Designing a minibinder for a Bacteroidota phosphoesterase

Target, a phosphoesterase from Bacteroidota (possibly one domain of it): MKIGIISDTHNFLPDTAERYLKKCDEIWHAGDIGSLDLLNKIKNISFTRAVSGNIDGEIVRSEVNEFEFFKIKNIKILIIHIAGKIKVYNAKTRNLIRKNKPDILVCGHSHILKVANDEKFNLLYINPGAAGKVGFQREKTMIIFNIKKRIEDMQVIKLYK

Starting minibinder: QPYVVRFRVGPRGLSFSASLLRYQGIIEPDDTLESAEARRPEVEARLRAQLGDAVTDVRAVER

In silico complex, binder last:
């Protein structure tokens, strides 16, 4: 099962991102989608799990939740846009981690790609970076990987127009 | 030749592609499968810095 992770599109989906997402079985969007039109475009590519971010308005928020918790092949996943600092987290994220004990935490907001292990809460922390915001960040990125029995072949894709 | 670095973090098996490993500074930009495997102790130390001391069984393999 191939997963594509994007975040912080801010109403722009690079052509490179769309090309890679077409090869994915599921798309996970970690928030700051930007518009309902963009959300629908992503949903038309493949099965999409998306959460709202801090810039998303009422129309987008009516279609997606603030967080998503789910399982794939006994792997537990929590997606939330603003998680706080790894190992500390904000109160909401920390409560969801303690309740649900995810194996993977996916977040966005910082626009900084990071894949790290949180030994305190025993989870893999993933921020895919920003896919769409133009201006101050140097690189637009997304992550793709496979879920089989384990998490395999985790890749960073640098995005351009 | 595309490759991954396969490893464990405690009981969990993971593999990272060369693109992620380069992005996070775990391998050198021009590392191949062969050169990454030849520098496996350094790659392991960098993985442990990122993912913790429970990193074991580090190997570079074909993707």
């Amino acid at each position: 099962m191939k997963i594509g992770i994007i975040s912080d599109t801010h109403n722009f989906l690079p052509d490179t991102a769309e090309r890679y997402l077409k090869k994915c079985d599921e798309i996970w969007h970690a928030g700051d989608i930007g518009s309902l039109d963009l959300l629908n475009k992503i949903k038309n590519i493949s099965f999409t799990r998306a959460v709202s971010g801090n810039i998303d308005g009422e129309i987008v928020r009516s279609e997606v939740n603030e967080f998503e918790f789910f399982k794939i092949k006994n792997i537990k996943i929590l997606i939330i846009h603003i998680a706080g600092k790894i190992k500390v987290y904000n109160a909401k994220t920390r409560n969801l981690i303690r309740k649900n004990k995810p194996d993977i935490l996916v977040c966005g907001h910082s626009h900084i790609l990071k894949v790290a292990n949180d030994e305190k809460f025993n989870l893999l922390y993933i921020n895919p970076g920003a896919a769409g915001k133009v201006g101050f960040q140097r690189e637009k990125t997304m992550i793709i990987f496979n879920i089989k029995k384990r998490i395999e072949d985790m890749q960073v894709i640098k995005l351009y127009k | 030749q595309p490759y991954v670095v396969r490893f464990r973090v405690g009981p969990r098996g993971l593999s990272f592609s060369a693109s992620l490993l380069r992005y996070q500074g775990i391998i050198e930009p021009d590392d191949t499968l062969e050169s990454a495997e030849a520098r496996r102790p350094e790659v392991e130390a960098r993985l442990r810095a990122q993912l913790g001391d429970a990193v074991t069984d580090v190997r570079a393999v074909e993707r």

All structures and binding outcomes here come from computation, not from measurement.

1. What do Pro11→Ile and Tyr23→Phe do to the starting design, the first incumbent? The binder's loop residue Pro11 grazes target Arg150, while Tyr23, in its first helix, rests against target Leu113, Thr141, Val156 and Lys158 and hydrogen-bonds to Glu139. Predicted binding is much weaker, with no reliable placement on the target. Phenylalanine lacks the hydroxyl that bonds to Glu139, though either edit could be responsible.

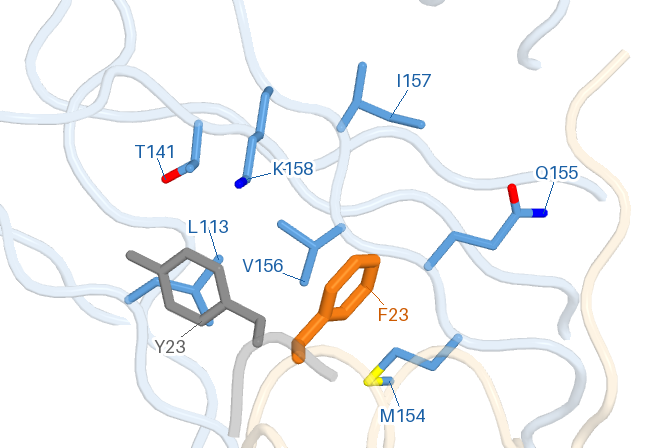
Tyr23→Phe, overlaid on the earlier pose near target Leu113, Thr141, Val156 and Lys158, with the old side chain gray, the new one orange and target residues blue. Dashes in these pictures mark polar contacts in a single prediction; the text counts only contacts that most of the models share.

2. How do Ser15→Ala and Phe16→Lys fare in the binder's second strand? Ser15 pairs its backbone with target Ile151, Asp153 and Met154, and Phe16 lies against target Val115 and Met154. The variant is a far poorer predicted binder. Its position is uncertain, but a charged lysine plausibly suits that nonpolar patch badly.

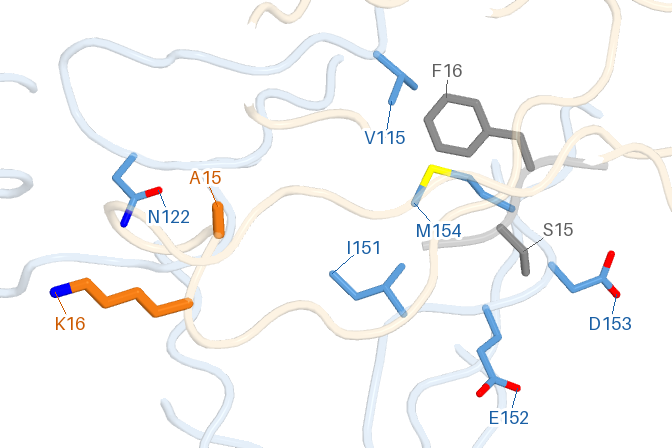
Ser15→Ala and Phe16→Lys, overlaid on the earlier pose near target Val115, Asp153 and Met154.

3. What follows from Val4→Pro with Arg12→Lys? Val4, in the binder's first strand, touches target Asp153, and Arg12, in the second, hydrogen-bonds to target Asn117 and Asn122. The pair is predicted to diminish binding sharply, and no dependable complex emerges. Proline may disrupt the strand, and lysine keeps arginine's charge but offers fewer hydrogen-bond donors.

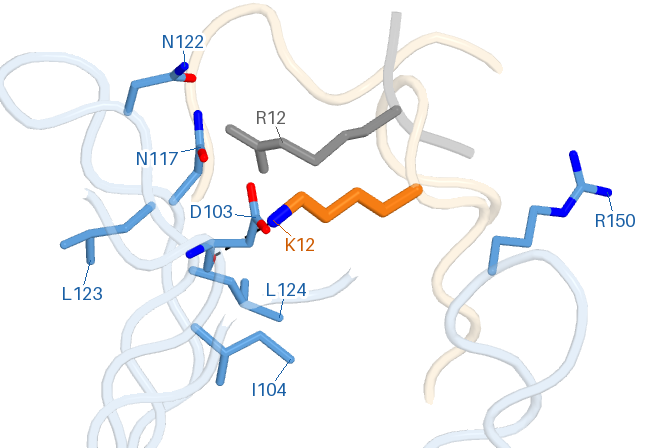
Arg12→Lys, with target Asn117 and Asn122.

4. Does the binder's first helix accommodate Leu20→Trp and Tyr23→Phe? Leu20 nestles against target Val115, Met154 and Val156, near Tyr23 and its bond to target Glu139. This variant is predicted to bind much more weakly, without a trustworthy pose. Tryptophan may be too bulky, although the missing hydroxyl could also matter.

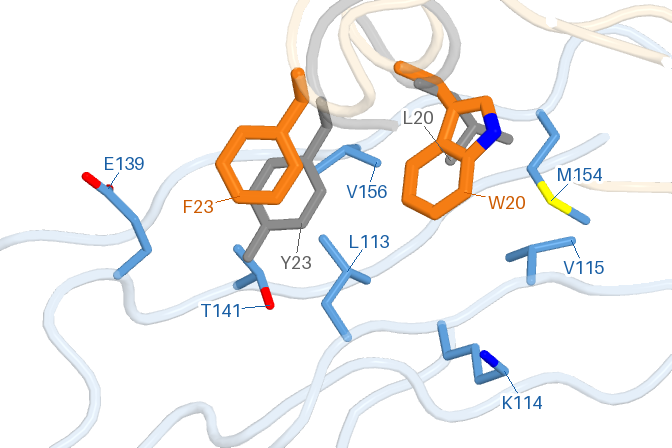
Leu20→Trp and Tyr23→Phe, with target Leu113, Val115, Met154 and Val156.

5. What about Ser15→Leu with Arg63→Pro? Besides pairing strands, the binder's Ser15 makes a further hydrogen bond to the backbone of target Asp153, whose side chain forms a salt bridge with the binder's last residue, Arg63. Predicted binding is far weaker. The binder cannot be placed with certainty, but losing both polar side chains probably loosens its hold on Asp153.

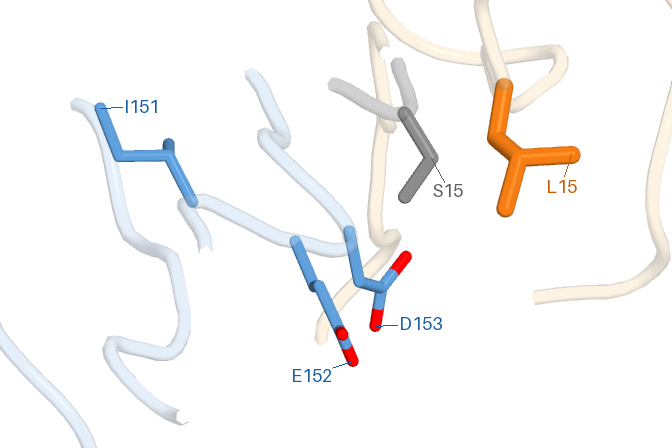
Ser15→Leu, overlaid on the earlier pose beside target Ile151, Glu152 and Asp153.

6. How does the binder's second strand respond to Arg12→Gly and Phe16→Tyr? Arg12 bonds to target Asn117 and Asn122, and Phe16 covers target Val115 and Met154. The result is a much poorer predicted binder with no settled pose. Glycine gives up the side-chain bonds, while tyrosine may push a hydroxyl into nonpolar surroundings.

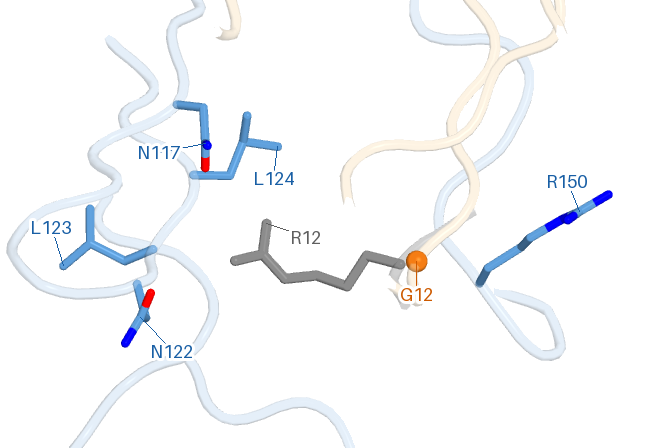
Arg12→Gly, with target Asn117, Asn122 and Leu123.

7. What happens with Ser19→Ile and Tyr23→Leu in the binder's first helix? Ser19 hydrogen-bonds to the backbone of target Val156, which Tyr23 also leans on. These edits are predicted to diminish binding greatly and leave the docking unresolved. Neither new side chain can hydrogen-bond, a possible cause.

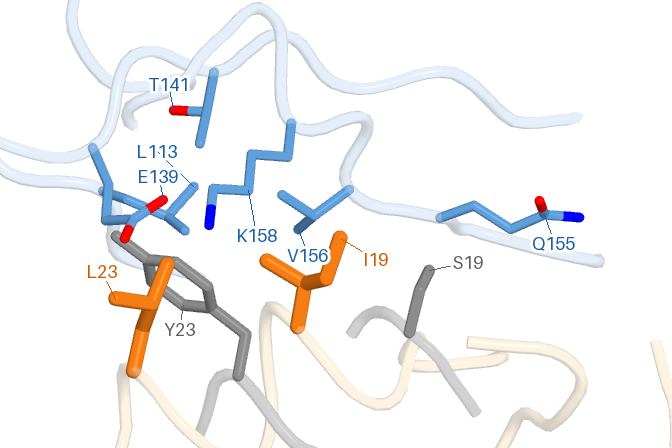
Ser19→Ile and Tyr23→Leu, with target Leu113, Glu139 and Val156.

8. What is the effect of Gly13→Ile with Arg63→Thr? Gly13, in the binder's second strand, only brushes target Arg150 and Ile151, while Arg63 pairs with target Asp153. Predicted binding is weaker. Ile13 packs against Arg150 and the binder's Arg12 gains a salt bridge to target Asp103, but Thr63 makes no lasting contact. The binder also loses the bonds from Arg12 to target Asn117 and from Ser15 to Ile151, and these losses seemingly outweigh the gains.

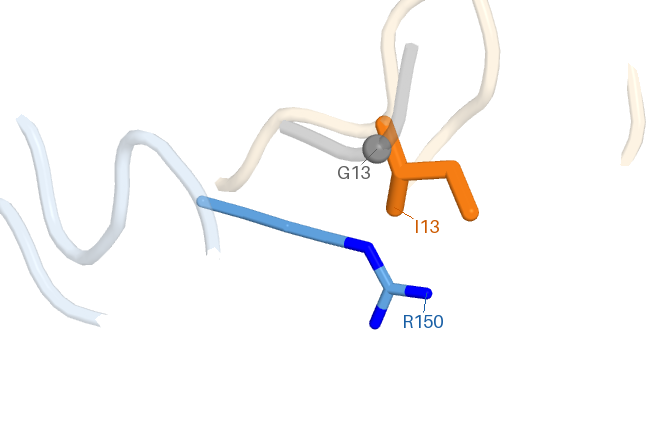
Gly13→Ile, with target Arg150.

9. Where do Val9→Ile and Ser35→Thr lead? Val9, in the binder's first strand, just reaches target Asn117, and Ser35, in its second helix, has no persistent target contact. The variant is predicted to bind more tightly and becomes the incumbent. Ile9 now packs against Asn117 and Thr35 stays off the interface, while the binder's Leu14 loses touch with target Ile151. Isoleucine's extra carbon may fill a gap, though its effect is not isolated.

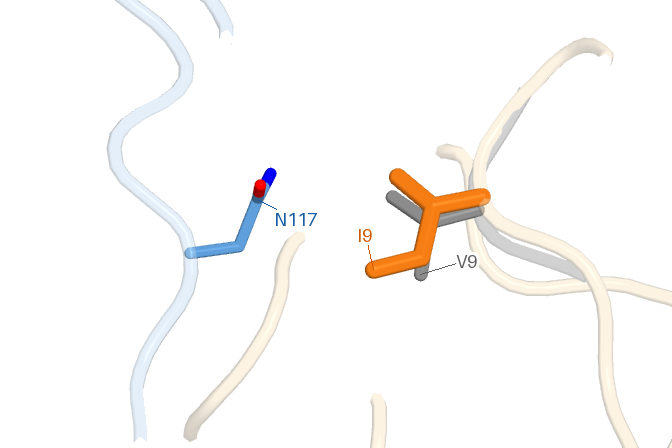
Val9→Ile, with target Asn117.

10. How do Ser19→Asp and Tyr23→Glu compare with the new incumbent? The binder's Ser19 bonds to target Val156, and Tyr23 spreads across target Leu113, Thr141, Val156 and Lys158. Predicted binding is much weaker. Asp19 merely skims Val156. Glu23 still touches Leu113 and Val156 and forms a salt bridge with Lys158, but sits near the negative target Glu139. Repulsion and the lost hydrogen bond probably cost more than the bridge repays.

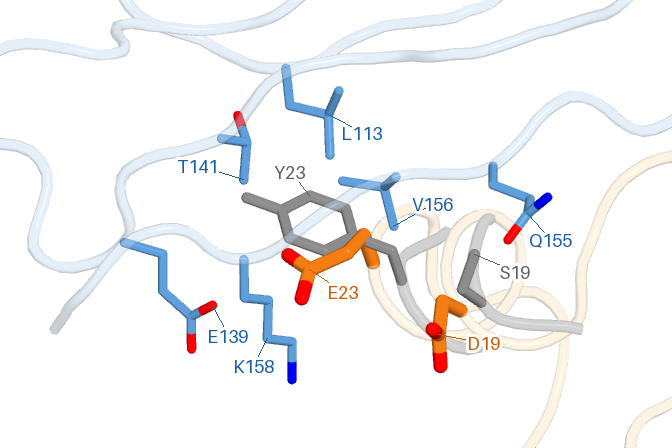
Ser19→Asp and Tyr23→Glu, with target Glu139, Val156 and Lys158.

11. What comes of Phe16→Tyr with Tyr23→Asp? The binder's Phe16 contacts target Val115 and Met154, and Tyr23 covers the surface around target Leu113 and Val156. The pair is predicted to diminish binding severely. Tyr16 keeps only Met154, and the binder's Gln24 also lets go of Val115. Asp23 bridges to target Lys158 but lies near Glu139 and loses the ring's packing, suggesting that a charge pair cannot replace that broad contact.

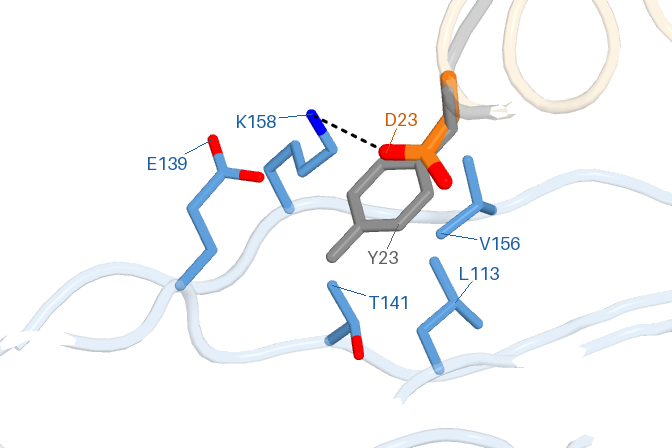
Tyr23→Asp, with target Leu113, Glu139 and Lys158.

12. What do Ser15→Asn and Arg63→Ile bring? The binder's Ser15 pairs with the backbone of target Ile151, Asp153 and Met154, and Arg63 bridges to Asp153 and bonds to target Gln155. This is a far poorer predicted binder. Asn15 touches target Glu152 and keeps its bonds to Asp153 and Met154, but not Ile151, while Ile63 hardly reaches Asp153. Shorter strand pairing and the missing salt bridge are both plausible causes.

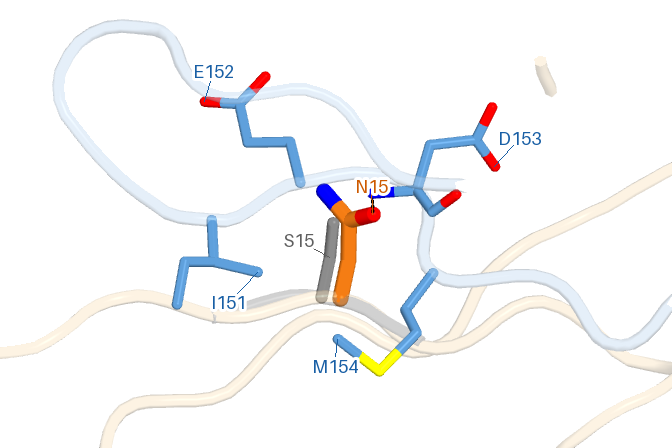
Ser15→Asn, with target Ile151, Glu152, Asp153 and Met154.

13. How do Ile9→Leu and Gln24→Trp turn out? The binder's Ile9 rests on target Asn117, and Gln24, in its first helix, touches target Val115 and bonds to its backbone. The variant is predicted to bind more weakly. Leu9 preserves its contact, but Trp24 packs without the hydrogen bond. The binder's Phe16 and Leu20 lose Val115, and Tyr23 loses target Thr141, so the large ring may be prying its neighbors away.

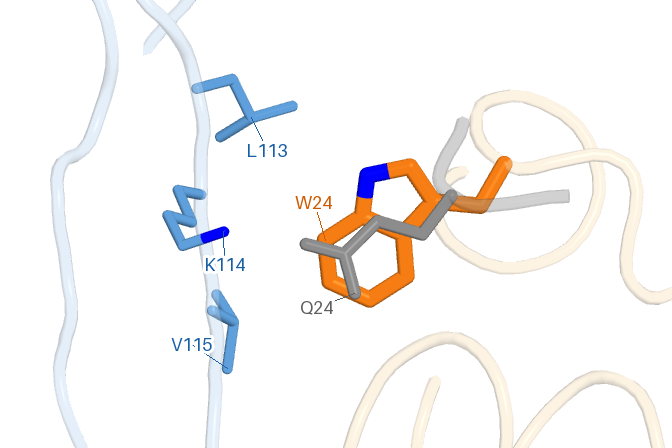
Gln24→Trp, with target Leu113, Lys114 and Val115.

14. What results from Gly13→Pro and Leu51→Met? The binder's Gly13 grazes target Arg150 and Ile151, while Leu51, in its second helix, lies against target Ala116 and Asn117 and bonds to the latter through its own backbone. Predicted binding is stronger, and both edits join the incumbent. Pro13 packs against Arg150, Met51 extends to target Val115, and the binder's Gln50 gains a backbone bond to Asn117. Flexible methionine may fit more closely and proline may steady the chain. Ile13 also reached Arg150 in a weaker predicted binder, so that contact guarantees nothing.

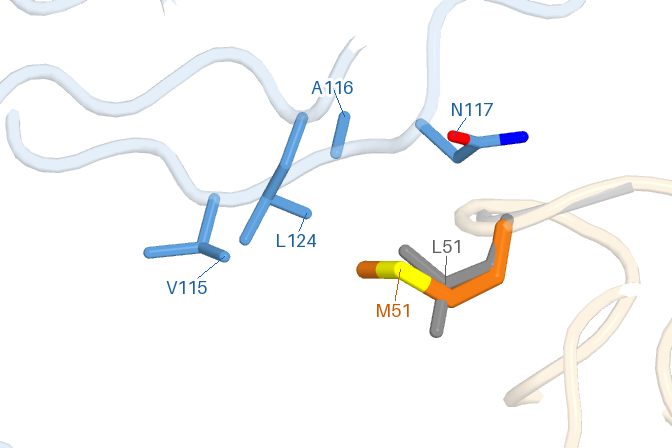
Leu51→Met, with target Val115, Ala116 and Asn117.

15. What about Gln50→Leu with Glu62→Pro? Gln50, in the binder's second helix, bonds backbone to backbone with target Asn117, and Glu62, in its third strand, has no regular target contact. The pair is predicted to boost binding, making this the incumbent. Leu50 keeps the bond, Pro62 stays clear of the target, and the binder's Gln24 now touches target Leu113. These small contact changes do not clearly explain the gain.

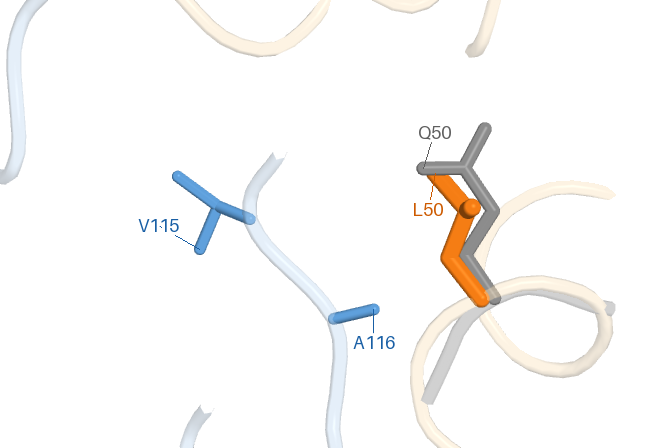
Gln50→Leu, with target Val115 and Ala116.

16. How do Tyr23→Arg and Leu50→Tyr fare? The binder's Tyr23 packs against target Leu113, Thr141, Val156 and Lys158 and bonds to Glu139, while Leu50 holds target Asn117 by its backbone. Predicted binding is weaker. Tyr50 retains that bond. Arg23 forms a salt bridge with Glu139 and keeps Leu113 but gives up the remaining packing, and the binder's Gln24 loses Leu113. Again, a charge pair seems a poor substitute for the ring.

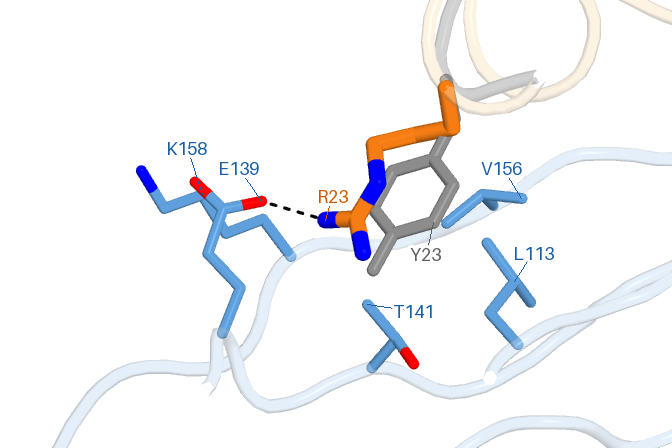
Tyr23→Arg, with target Leu113, Glu139, Val156 and Lys158.

The best design is the incumbent from trial 15, carrying Val9→Ile, Gly13→Pro, Ser35→Thr, Gln50→Leu, Leu51→Met and Glu62→Pro. It has a confidently modelled interface and is predicted to bind far more tightly than the start.

Final minibinder: QPYVVRFRIGPRPLSFSASLLRYQGIIEPDDTLETAEARRPEVEARLRALMGDAVTDVRAVPR

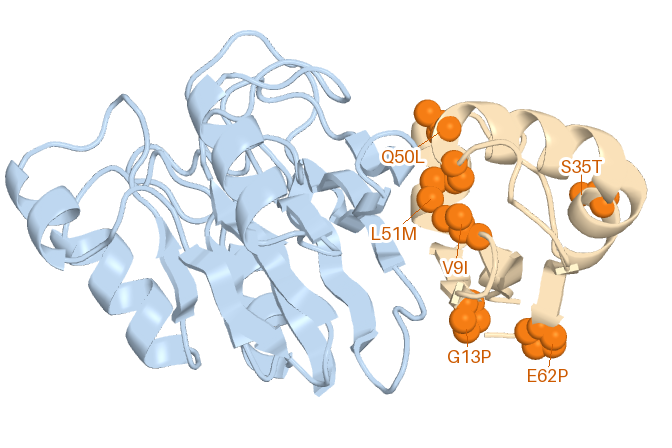
The final complex, with the target pale blue, the binder pale orange and side chains that differ from the start as orange spheres.

The predictions favor a binder whose Ser15 and Ser17 pair with the backbone of target Asp153 and Met154, with Ser19 bonding to Val156. They favor nonpolar Phe16 and Leu20 over target Val115 and Met154, and Tyr23, whose ring covers Leu113, Thr141, Val156 and Lys158 while its hydroxyl reaches Glu139. The binder's Gln24 supplies a hydrogen bond to target Val115, and Arg63 a positive partner for Asp153.

Predicted gains accompany modest edits around this core: binder Ile9 and Met51 against target Asn117, Pro13 against Arg150, and Leu50, which keeps a backbone bond to Asn117. Because every trial pairs edits, individual effects remain inferences. Still, the predictions argue against tryptophan at binder position 20 or 24, a charge or hydroxyl at 16, and any of the tested replacements for Arg12, Ser15, Ser19, Tyr23 or Arg63.